Interviewer: Which surface of the target does this binder cover?

Designer: A stretch of helices and neighboring loops on adenylate kinase from Burkholderiales, extending to short strands. It mixes hydrophobic patches with charged side chains. Every structure, and every gain, loss or tie we discuss, is a computational estimate rather than a measurement.

Interviewer: The target sequence is: MAFVRGQHICKAQVHHRQQSGNESDEMGKVVYLTGAPATGKSTLCQRVAQLVPDLRVLSYSTLLRDYIERKHGLQFAEDGIRKQSALVVTRGDVAEVDEWLINEVEASRPTRDVIIDSHPVTKEEYGFRVTPFSVNNLKRLDADTFICLYASPQVLADRIRTNPAGRPLPTEFELAMHVQTQVSLATQYGLLLEKSCYLLDSAVDMDVLAAAVLTTAKLQRAP

The starting binder, a 64-residue minibinder, is: SYDDYSPEEKEAVRDDVAGLLRAYYSDAFPENIEIVEKNKDSMTAKDIVKEGLEILDKYAKMQD

A model of the two together, with the target as the first chain:
Amino acid sequence: MAFVRGQHICKAQVHHRQQSGNESDEMGKVVYLTGAPATGKSTLCQRVAQLVPDLRVLSYSTLLRDYIERKHGLQFAEDGIRKQSALVVTRGDVAEVDEWLINEVEASRPTRDVIIDSHPVTKEEYGFRVTPFSVNNLKRLDADTFICLYASPQVLADRIRTNPAGRPLPTEFELAMHVQTQVSLATQYGLLLEKSCYLLDSAVDMDVLAAAVLTTAKLQRAP
Amino acid sequence: SYDDYSPEEKEAVRDDVAGLLRAYYSDAFPENIEIVEKNKDSMTAKDIVKEGLEILDKYAKMQD
């Protein structure tokens, strides 16, 4: 099988394509993924990572954990030695974490595809809160594709009943509102960056959903 | 290492961690965040961070 694909391409054809294909194939794709709770964002990211070689998954929970641990020196202080981060403690804000995300994406993008697992809309006692990127930071992030998962309130309620994860069961209206607010935000990000936003029904087979992500985000699966 | 932080430094660590949890996850469990916000004499800065990270993990599961 050494000649299944390579031996049918002469050196001139391969060389010609390599000379002309300098742009899109050298940089990894950056995918911004969001969705209301119980749409299965984390499971989807894991499945996509199994299909796409070297995909970097950046979840906000992991970013926040790493940011807090590095800023406050938890990893460095086991033997009592205090590092510079512990000596100067300042009030952190959303912009510092967004800067960290942008830097991690910029560091990864030259060599690997990136998927960002985010949840910028949260349910609160008073209603919903939207914690968006600033326009400047959204532009600096420069995601290639925006994806928002959705499902019916009935599907979301059933998923929460099966796996509550400490979540109280929202009303049907609250579930619908959460989904629509996430969709609205993701669509607006696409508008601001002149990029497509894809709305994907998460109430399908996981392999069907993962394939839709690969197609819409133009991610290349492993052979 | 516990005694390296002044009360003011421990309060700043607490405010920073609690502020990030509120900004990114929820005010939905104020008593859990309140644990991080309140400084008890027996808690080190390391203990404050550890409690905050446990709350972070709980909330992260809720958003998935």
């Amino acid at each position: 099988m050494a000649f299944v694909r390579g031996q049918h391409i002469c050196k001139a054809q391969v060389h010609h394509r390599q000379q002309s294909g300098n742009e899109s194939d050298e940089m990894g794709k950056v995918v911004y993924l969001t969705g209301a709770p119980a749409t299965g964002k984390s499971t989807l990211c894991q499945r996509v990572a199994q299909l796409v070689p070297d995909l970097r998954v950046l979840s906000y929970s992991t970013l926040l954990r790493d940011y807090i641990e590095r800023k406050h020196g938890l990893q460095f202080a086991e033997d009592g030695i205090r590092k510079q981060s512990a000596l100067v403690v300042t009030r952190g804000d959303v912009a510092e974490v967004d800067e960290w995300l942008i830097n991690e994406v910029e560091a990864s993008r030259p060599t690997r595809d990136v998927i960002i697992d985010s949840h910028p809309v949260t349910k609160e006692e008073y209603g919903f809160r939207v914690t968006p990127f600033s326009v400047n930071n959204l532009k600096r992030l420069d995601a290639d594709t925006f994806i928002c998962l959705y499902a019916s309130p009935q599907v979301l309620a059933d998923r929460i009943r099966t796996n509550p994860a400490g979540r109280p069961l929202p009303t049907e209206f609250e579930l619908a509102m959460h989904v629509q607010t996430q969709v609205s935000l993701a669509t607006q990000y696409g508008l601001l960056l002149e990029k497509s936003c894809y709305l994907l029904d998460s109430a399908v087979d996981m392999d069907v959903l993962a394939a839709a992500v690969l197609t819409t985000a133009k991610l290349q699966r492993a052979p | 290492s516990y005694d390296d932080y002044s009360p003011e430094e421990k309060e700043a660590v607490r405010d920073d961690v609690a502020g990030l949890l509120r900004a990114y996850y929820s005010d939905a469990f104020p008593e859990n965040i309140e644990i991080v916000e309140k400084n008890k004499d027996s808690m080190t800065a390391k203990d404050i961070v550890k409690e905050g990270l446990e709350i972070l993990d709980k909330y992260a599961k809720m958003q998935d």

The first step swaps Leu53 to Ser and Ala60 to Arg in the binder's third helix. Leu53 rests against the target's Arg65, Ile68 and Glu69, while Ala60 grazes its Ser61. Is this likely to make the binder stickier?

Designer: No, likely far less sticky, with no reliable placement on the target. Serine may leave a hydrophobic patch uncovered, or arginine may crowd the interface; the pair doesn't tell us which.

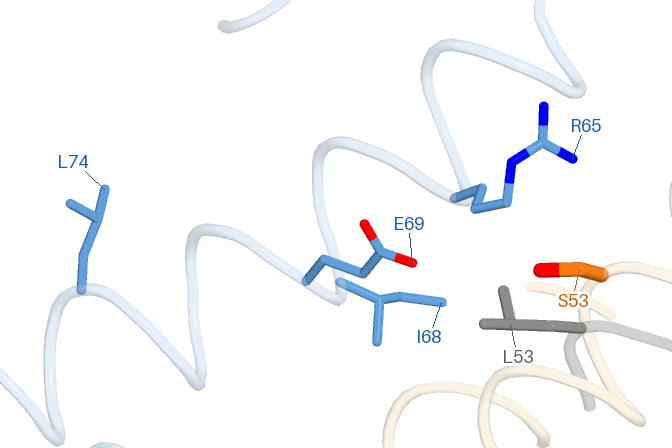
Leu53 to Ser near the target's Arg65, Ile68 and Glu69, with the old side chain gray, the new one orange and target residues blue. Dashes in these pictures mark polar contacts in a single prediction; the text counts only contacts that most of the models share.

Interviewer: Val17, in the first helix, only brushes the target's Ile68 and His72. What is your best estimate for Val17 to Ile?

Designer: It strengthens binding, by this estimate, and becomes the running best. Isoleucine settles against both residues, its extra carbon probably filling space that valine leaves open.

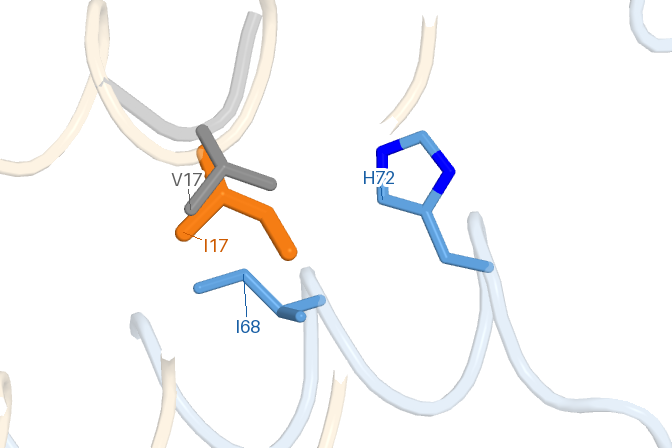
Val17 to Ile beside the target's Ile68 and His72.

Interviewer: Near the binder's end, Gln63 touches the target's His119 and hydrogen-bonds through its backbone to Lys41. Briefly: Gln63 to Asn and binding?

Designer: No appreciable predicted effect, so the running best stays. The shorter amide keeps both contacts, which probably explains the tie.

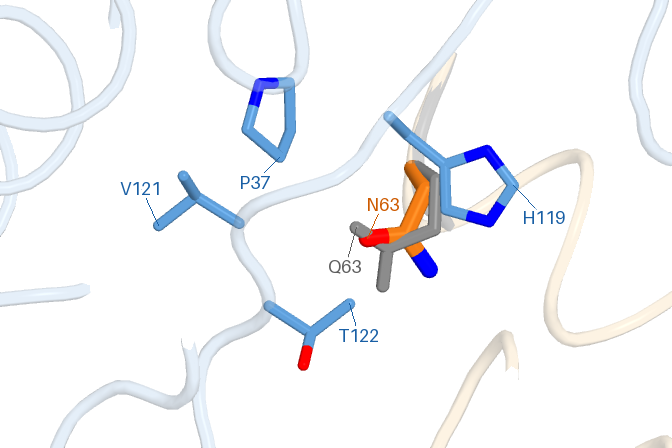
Gln63 to Asn near the target's Pro37, His119 and Thr122.

Interviewer: Asp16, in the first helix, forms a salt bridge with the target's Lys71 and hydrogen bonds with His72 and the Gly92 backbone. Does Asp16 to Lys leave affinity intact?

Designer: No, predicted affinity drops sharply, and no dependable binding arrangement emerges. Lysine presumably repels Lys71, and it cannot accept hydrogen bonds as aspartate does.

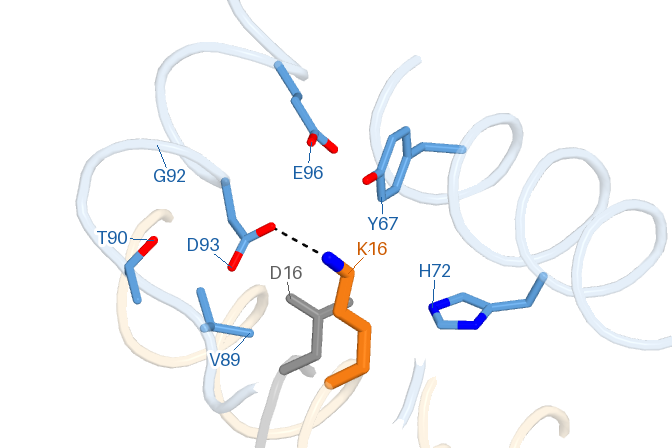
Asp16 to Lys near the target's His72, Val89 and Gly92.

Interviewer: Next come Ala12 to Met and Leu56 to Tyr. Ala12 skims the target's Ala86 and Val89; Leu56 lies against its Leu64 and Arg65. Likely stickier?

Designer: No, likely much less sticky. The binder's position becomes uncertain. Both swaps add bulk, so crowding at either site is plausible.

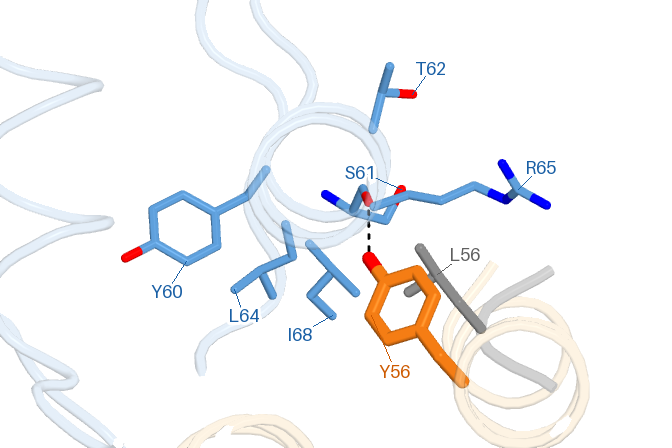
Leu56 to Tyr near the target's Leu64, Arg65 and Ile68.

Interviewer: In the first helix, Glu8 hardly reaches the target's Leu87, and Val13 contacts its His72. Your estimate for Glu8 to Phe with Val13 to His?

Designer: A large weakening, by this estimate, without a trustworthy model of the complex. Histidine may be too large or polar for valine's place, though the phenylalanine could also be responsible.

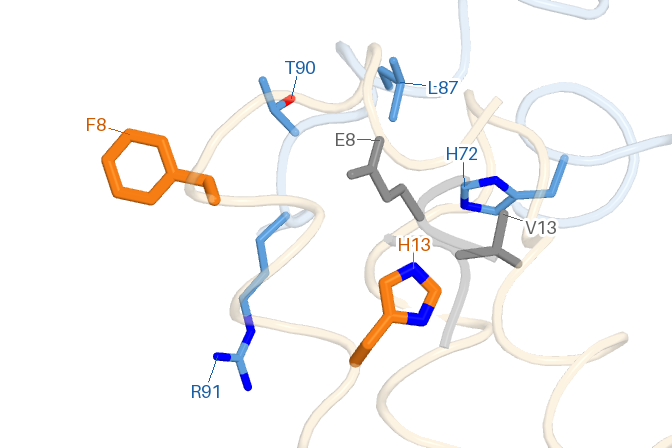
Val13 to His and Glu8 to Phe, laid onto the earlier design's pose, near the target's His72, Leu87 and Arg91.

Interviewer: Asp15 sits at the fringe of the target's Arg91, and Asp57 forms a salt bridge with its Arg65. Briefly: Asp15 to Ser plus Asp57 to Arg?

Designer: That impairs predicted binding. Neither new residue holds a steady contact. Replacing the salt bridge with a like charge is the probable cost, although the serine's share is unknown.

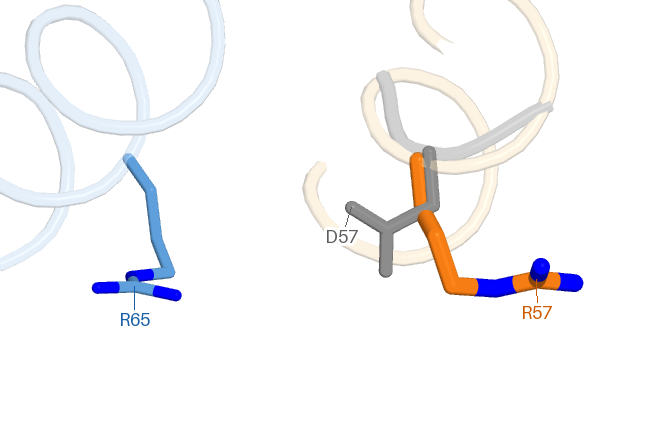
Asp57 to Arg beside the target's Arg65.

Interviewer: Back to Leu53, lying against the target's Arg65, Ile68 and Glu69. Does Leu53 to Glu alone preserve affinity?

Designer: No, computed affinity falls steeply, and the binder finds no convincing seat. Glutamate would put a charge against Ile68 and near Glu69. Together with the serine variant, this suggests the position needs hydrophobic bulk.

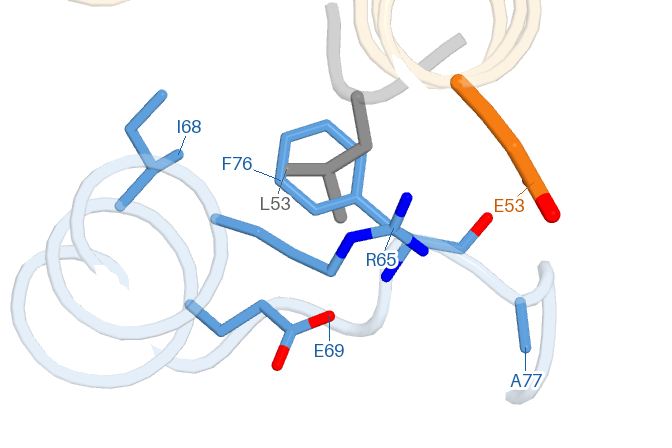
Leu53 to Glu near the target's Arg65, Ile68 and Glu69.

Interviewer: Now Pro30 to Arg, with Gln63 to Asn again. Pro30, in the second helix, has no stable target contact; Gln63 meets the target's Lys41 and His119. Is stickier binding likely?

Designer: Yes, likely stickier, and both swaps enter the running best. Arg30 forms a salt bridge with the target's Glu125, while Asn63 keeps the old contacts. Since Asn63 alone was neutral, position 30 probably supplies the gain, whether through the bridge or by freeing the helix of a proline.

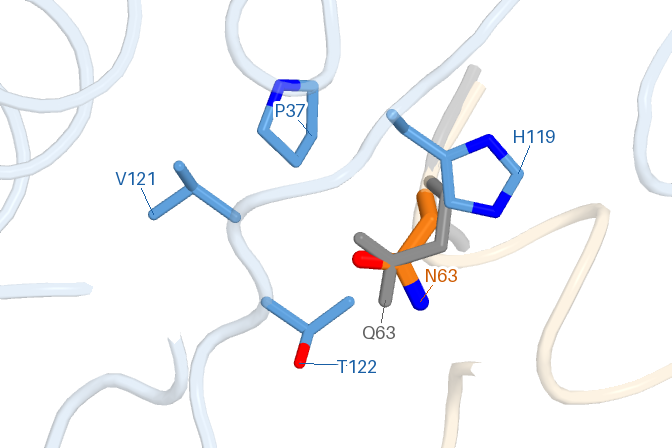
Gln63 to Asn near the target's His119, Val121 and Thr122.

Interviewer: Tyr5, in the opening loop, now touches the target's Phe76, Lys83 and Ala86. Phe29, in the second helix, has no lasting partner on the target. How do you estimate Tyr5 to Phe with Phe29 to Ala?

Designer: Binding strengthens, by this estimate, and both are carried forward. Phe5 lies against the target's Arg82 and Ala86, while Ala29 makes no steady contact. The binder's Tyr24 also picks up the target's Ser61 and Leu64. The interface may settle more comfortably, but neither swap can be credited separately.

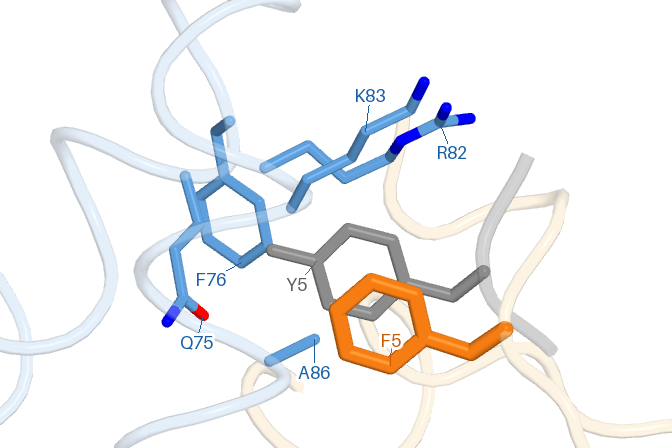
Tyr5 to Phe near the target's Phe76, Arg82, Lys83 and Ala86.

Interviewer: Asp16 still engages the target's Lys71, His72, Val89 and Gly92. Briefly: Asp16 to Glu?

Designer: It impairs binding in the prediction. Glutamate keeps the Lys71 salt bridge and His72 hydrogen bond, but loses Val89 and the bond to Gly92's backbone. Length apparently matters here as well as charge.

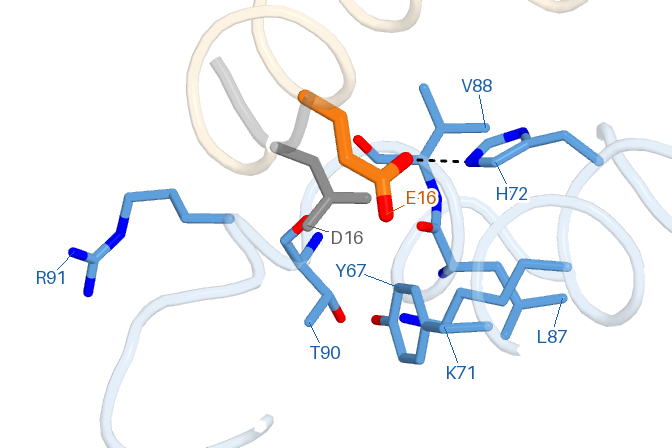
Asp16 to Glu near the target's Tyr67, Lys71 and His72.

Interviewer: Ser1 has no regular target contact, and Arg30 pairs with the target's Glu125. Is affinity intact after Ser1 to Lys and Arg30 to Asp?

Designer: Yes, predicted affinity is about intact, and the running best is unchanged. Neither new residue engages the target steadily. The salt bridge therefore looks dispensable, and removing proline may better explain the earlier gain.

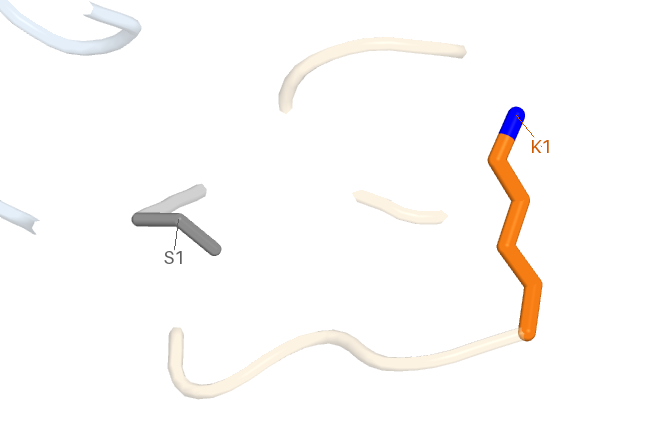
Ser1 to Lys, with the old binder laid onto the new pose and no target residue close enough to draw.

Interviewer: Leu20, in the first helix, nestles against the target's Tyr67, Ile68 and Gly92. The binder's Asp64 shares a backbone hydrogen bond with the target's Ala38. Are Leu20 to Gln and Asp64 to Ala likely to make it stickier?

Designer: No, likely far less sticky. Ala64 retains the backbone bond, while Gln20 keeps Tyr67 and Ile68 but loses Gly92. I suspect the polar amide in a hydrophobic spot, though the swaps aren't separated.

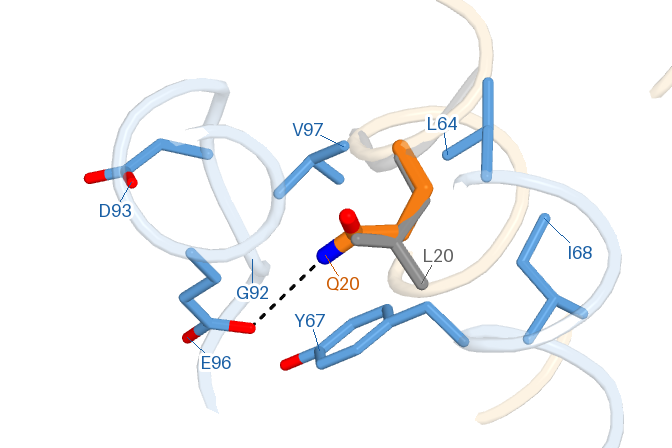
Leu20 to Gln among the target's Tyr67, Ile68 and Gly92.

Interviewer: Glu9 touches the target's Ala86. Tyr25, in a loop, lies along its Thr122, Lys123 and Glu124, hydrogen-bonding to the Lys123 backbone. Your estimate for Glu9 to Gln with Tyr25 to His?

Designer: Binding is roughly preserved, by this estimate, and neither swap is kept. Gln9 loses its contact, but His25 retains Thr122, Glu124 and the hydrogen bond. Another polar ring seems able to do tyrosine's job.

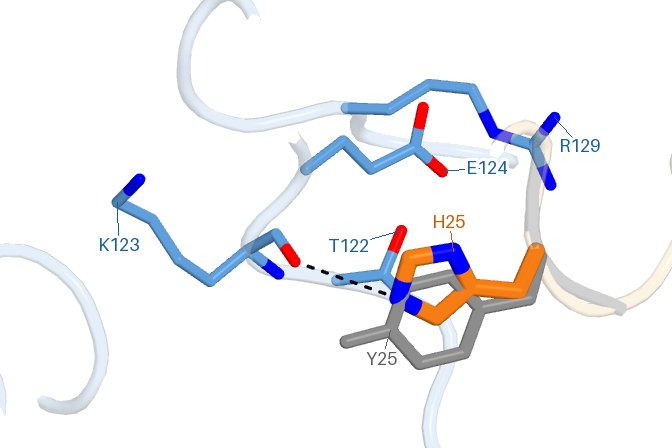
Tyr25 to His beside the target's Thr122, Lys123 and Glu124.

Interviewer: In the third helix, Lys46 leans on the target's Phe76, and Asp57 pairs with its Arg65. Briefly: Lys46 to Val plus Asp57 to Gln?

Designer: They impair modelled binding. Valine still reaches Phe76, but glutamine has no stable partner. Both variants that remove this salt bridge do worse, which points toward Asp57, although each includes another swap.

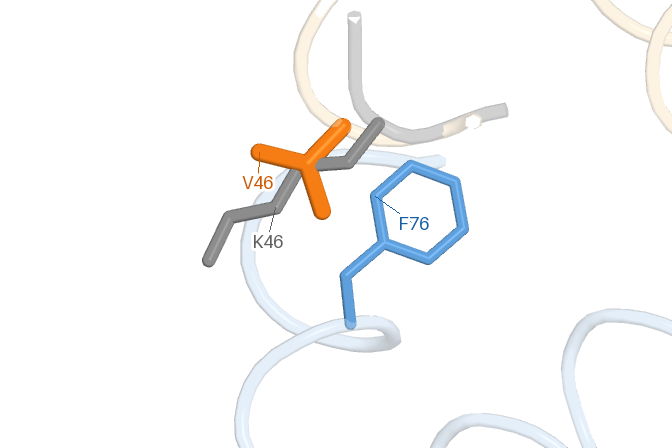
Lys46 to Val beside the target's Phe76.

Interviewer: Ser26, in the second helix, hydrogen-bonds to the target's Arg129 and, through its backbone, to Glu124. Arg30 pairs with the target's Glu125. Do Ser26 to Ala and Arg30 to Pro leave affinity intact?

Designer: No, predicted affinity drops a long way. Ala26 only grazes its former partners, and Pro30 makes no steady contact. Since aspartate was tolerated at position 30, the lost serine bonds, the returning proline, or both are likelier causes than the missing bridge.

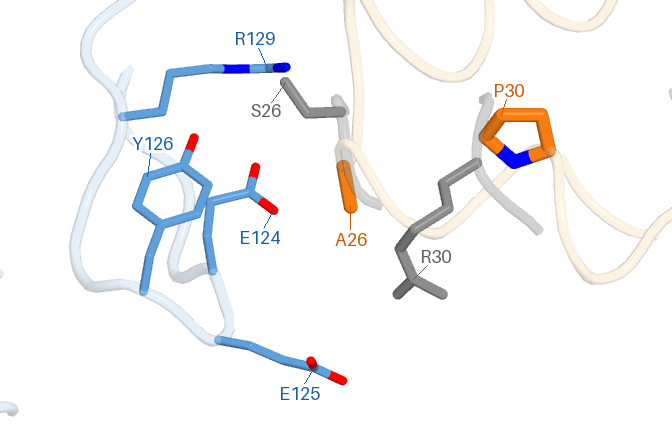
Ser26 to Ala and Arg30 to Pro near the target's Glu124, Glu125 and Arg129.

Interviewer: Which design comes out best overall?

Designer: The one carrying Tyr5 to Phe, Val17 to Ile, Phe29 to Ala, Pro30 to Arg and Gln63 to Asn. Its predicted binding is far better than the start's, and its interface is modelled with confidence.

Its sequence is: SYDDFSPEEKEAVRDDIAGLLRAYYSDAARENIEIVEKNKDSMTAKDIVKEGLEILDKYAKMND

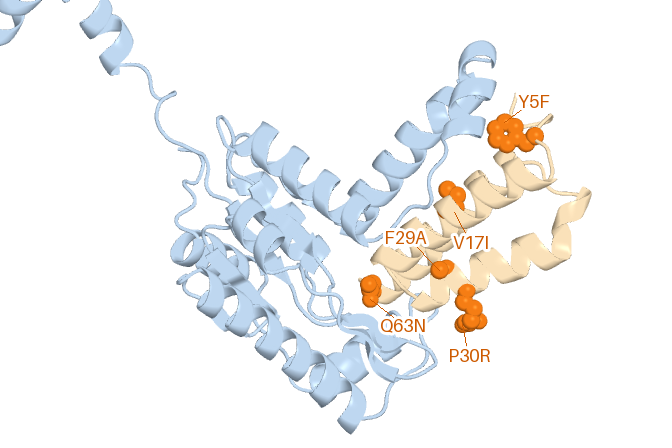
The whole final complex, with the target pale blue, the binder pale orange and side chains that differ from the start as orange spheres.

Interviewer: So what does this target want from a binder?

Designer: The predictions favor hydrophobic side chains along the target helix bearing Leu64, Ile68 and His72: the binder's Ile17, Leu20, Leu53 and Leu56, with Tyr24 alongside. Around that core, they favor a short acidic Asp16 facing the target's Lys71 and His72, and probably Asp57 facing its Arg65. At the target's Lys123 to Arg129 stretch, they favor a polar ring at binder position 25, probably serine at 26, and something other than proline at 30.

They disfavor lengthening Asp16 or reversing its charge, and putting glutamate at 53. With less certainty, because those swaps came in pairs, they also disfavor polar residues at 20 and extra bulk at 12, 13 or 56.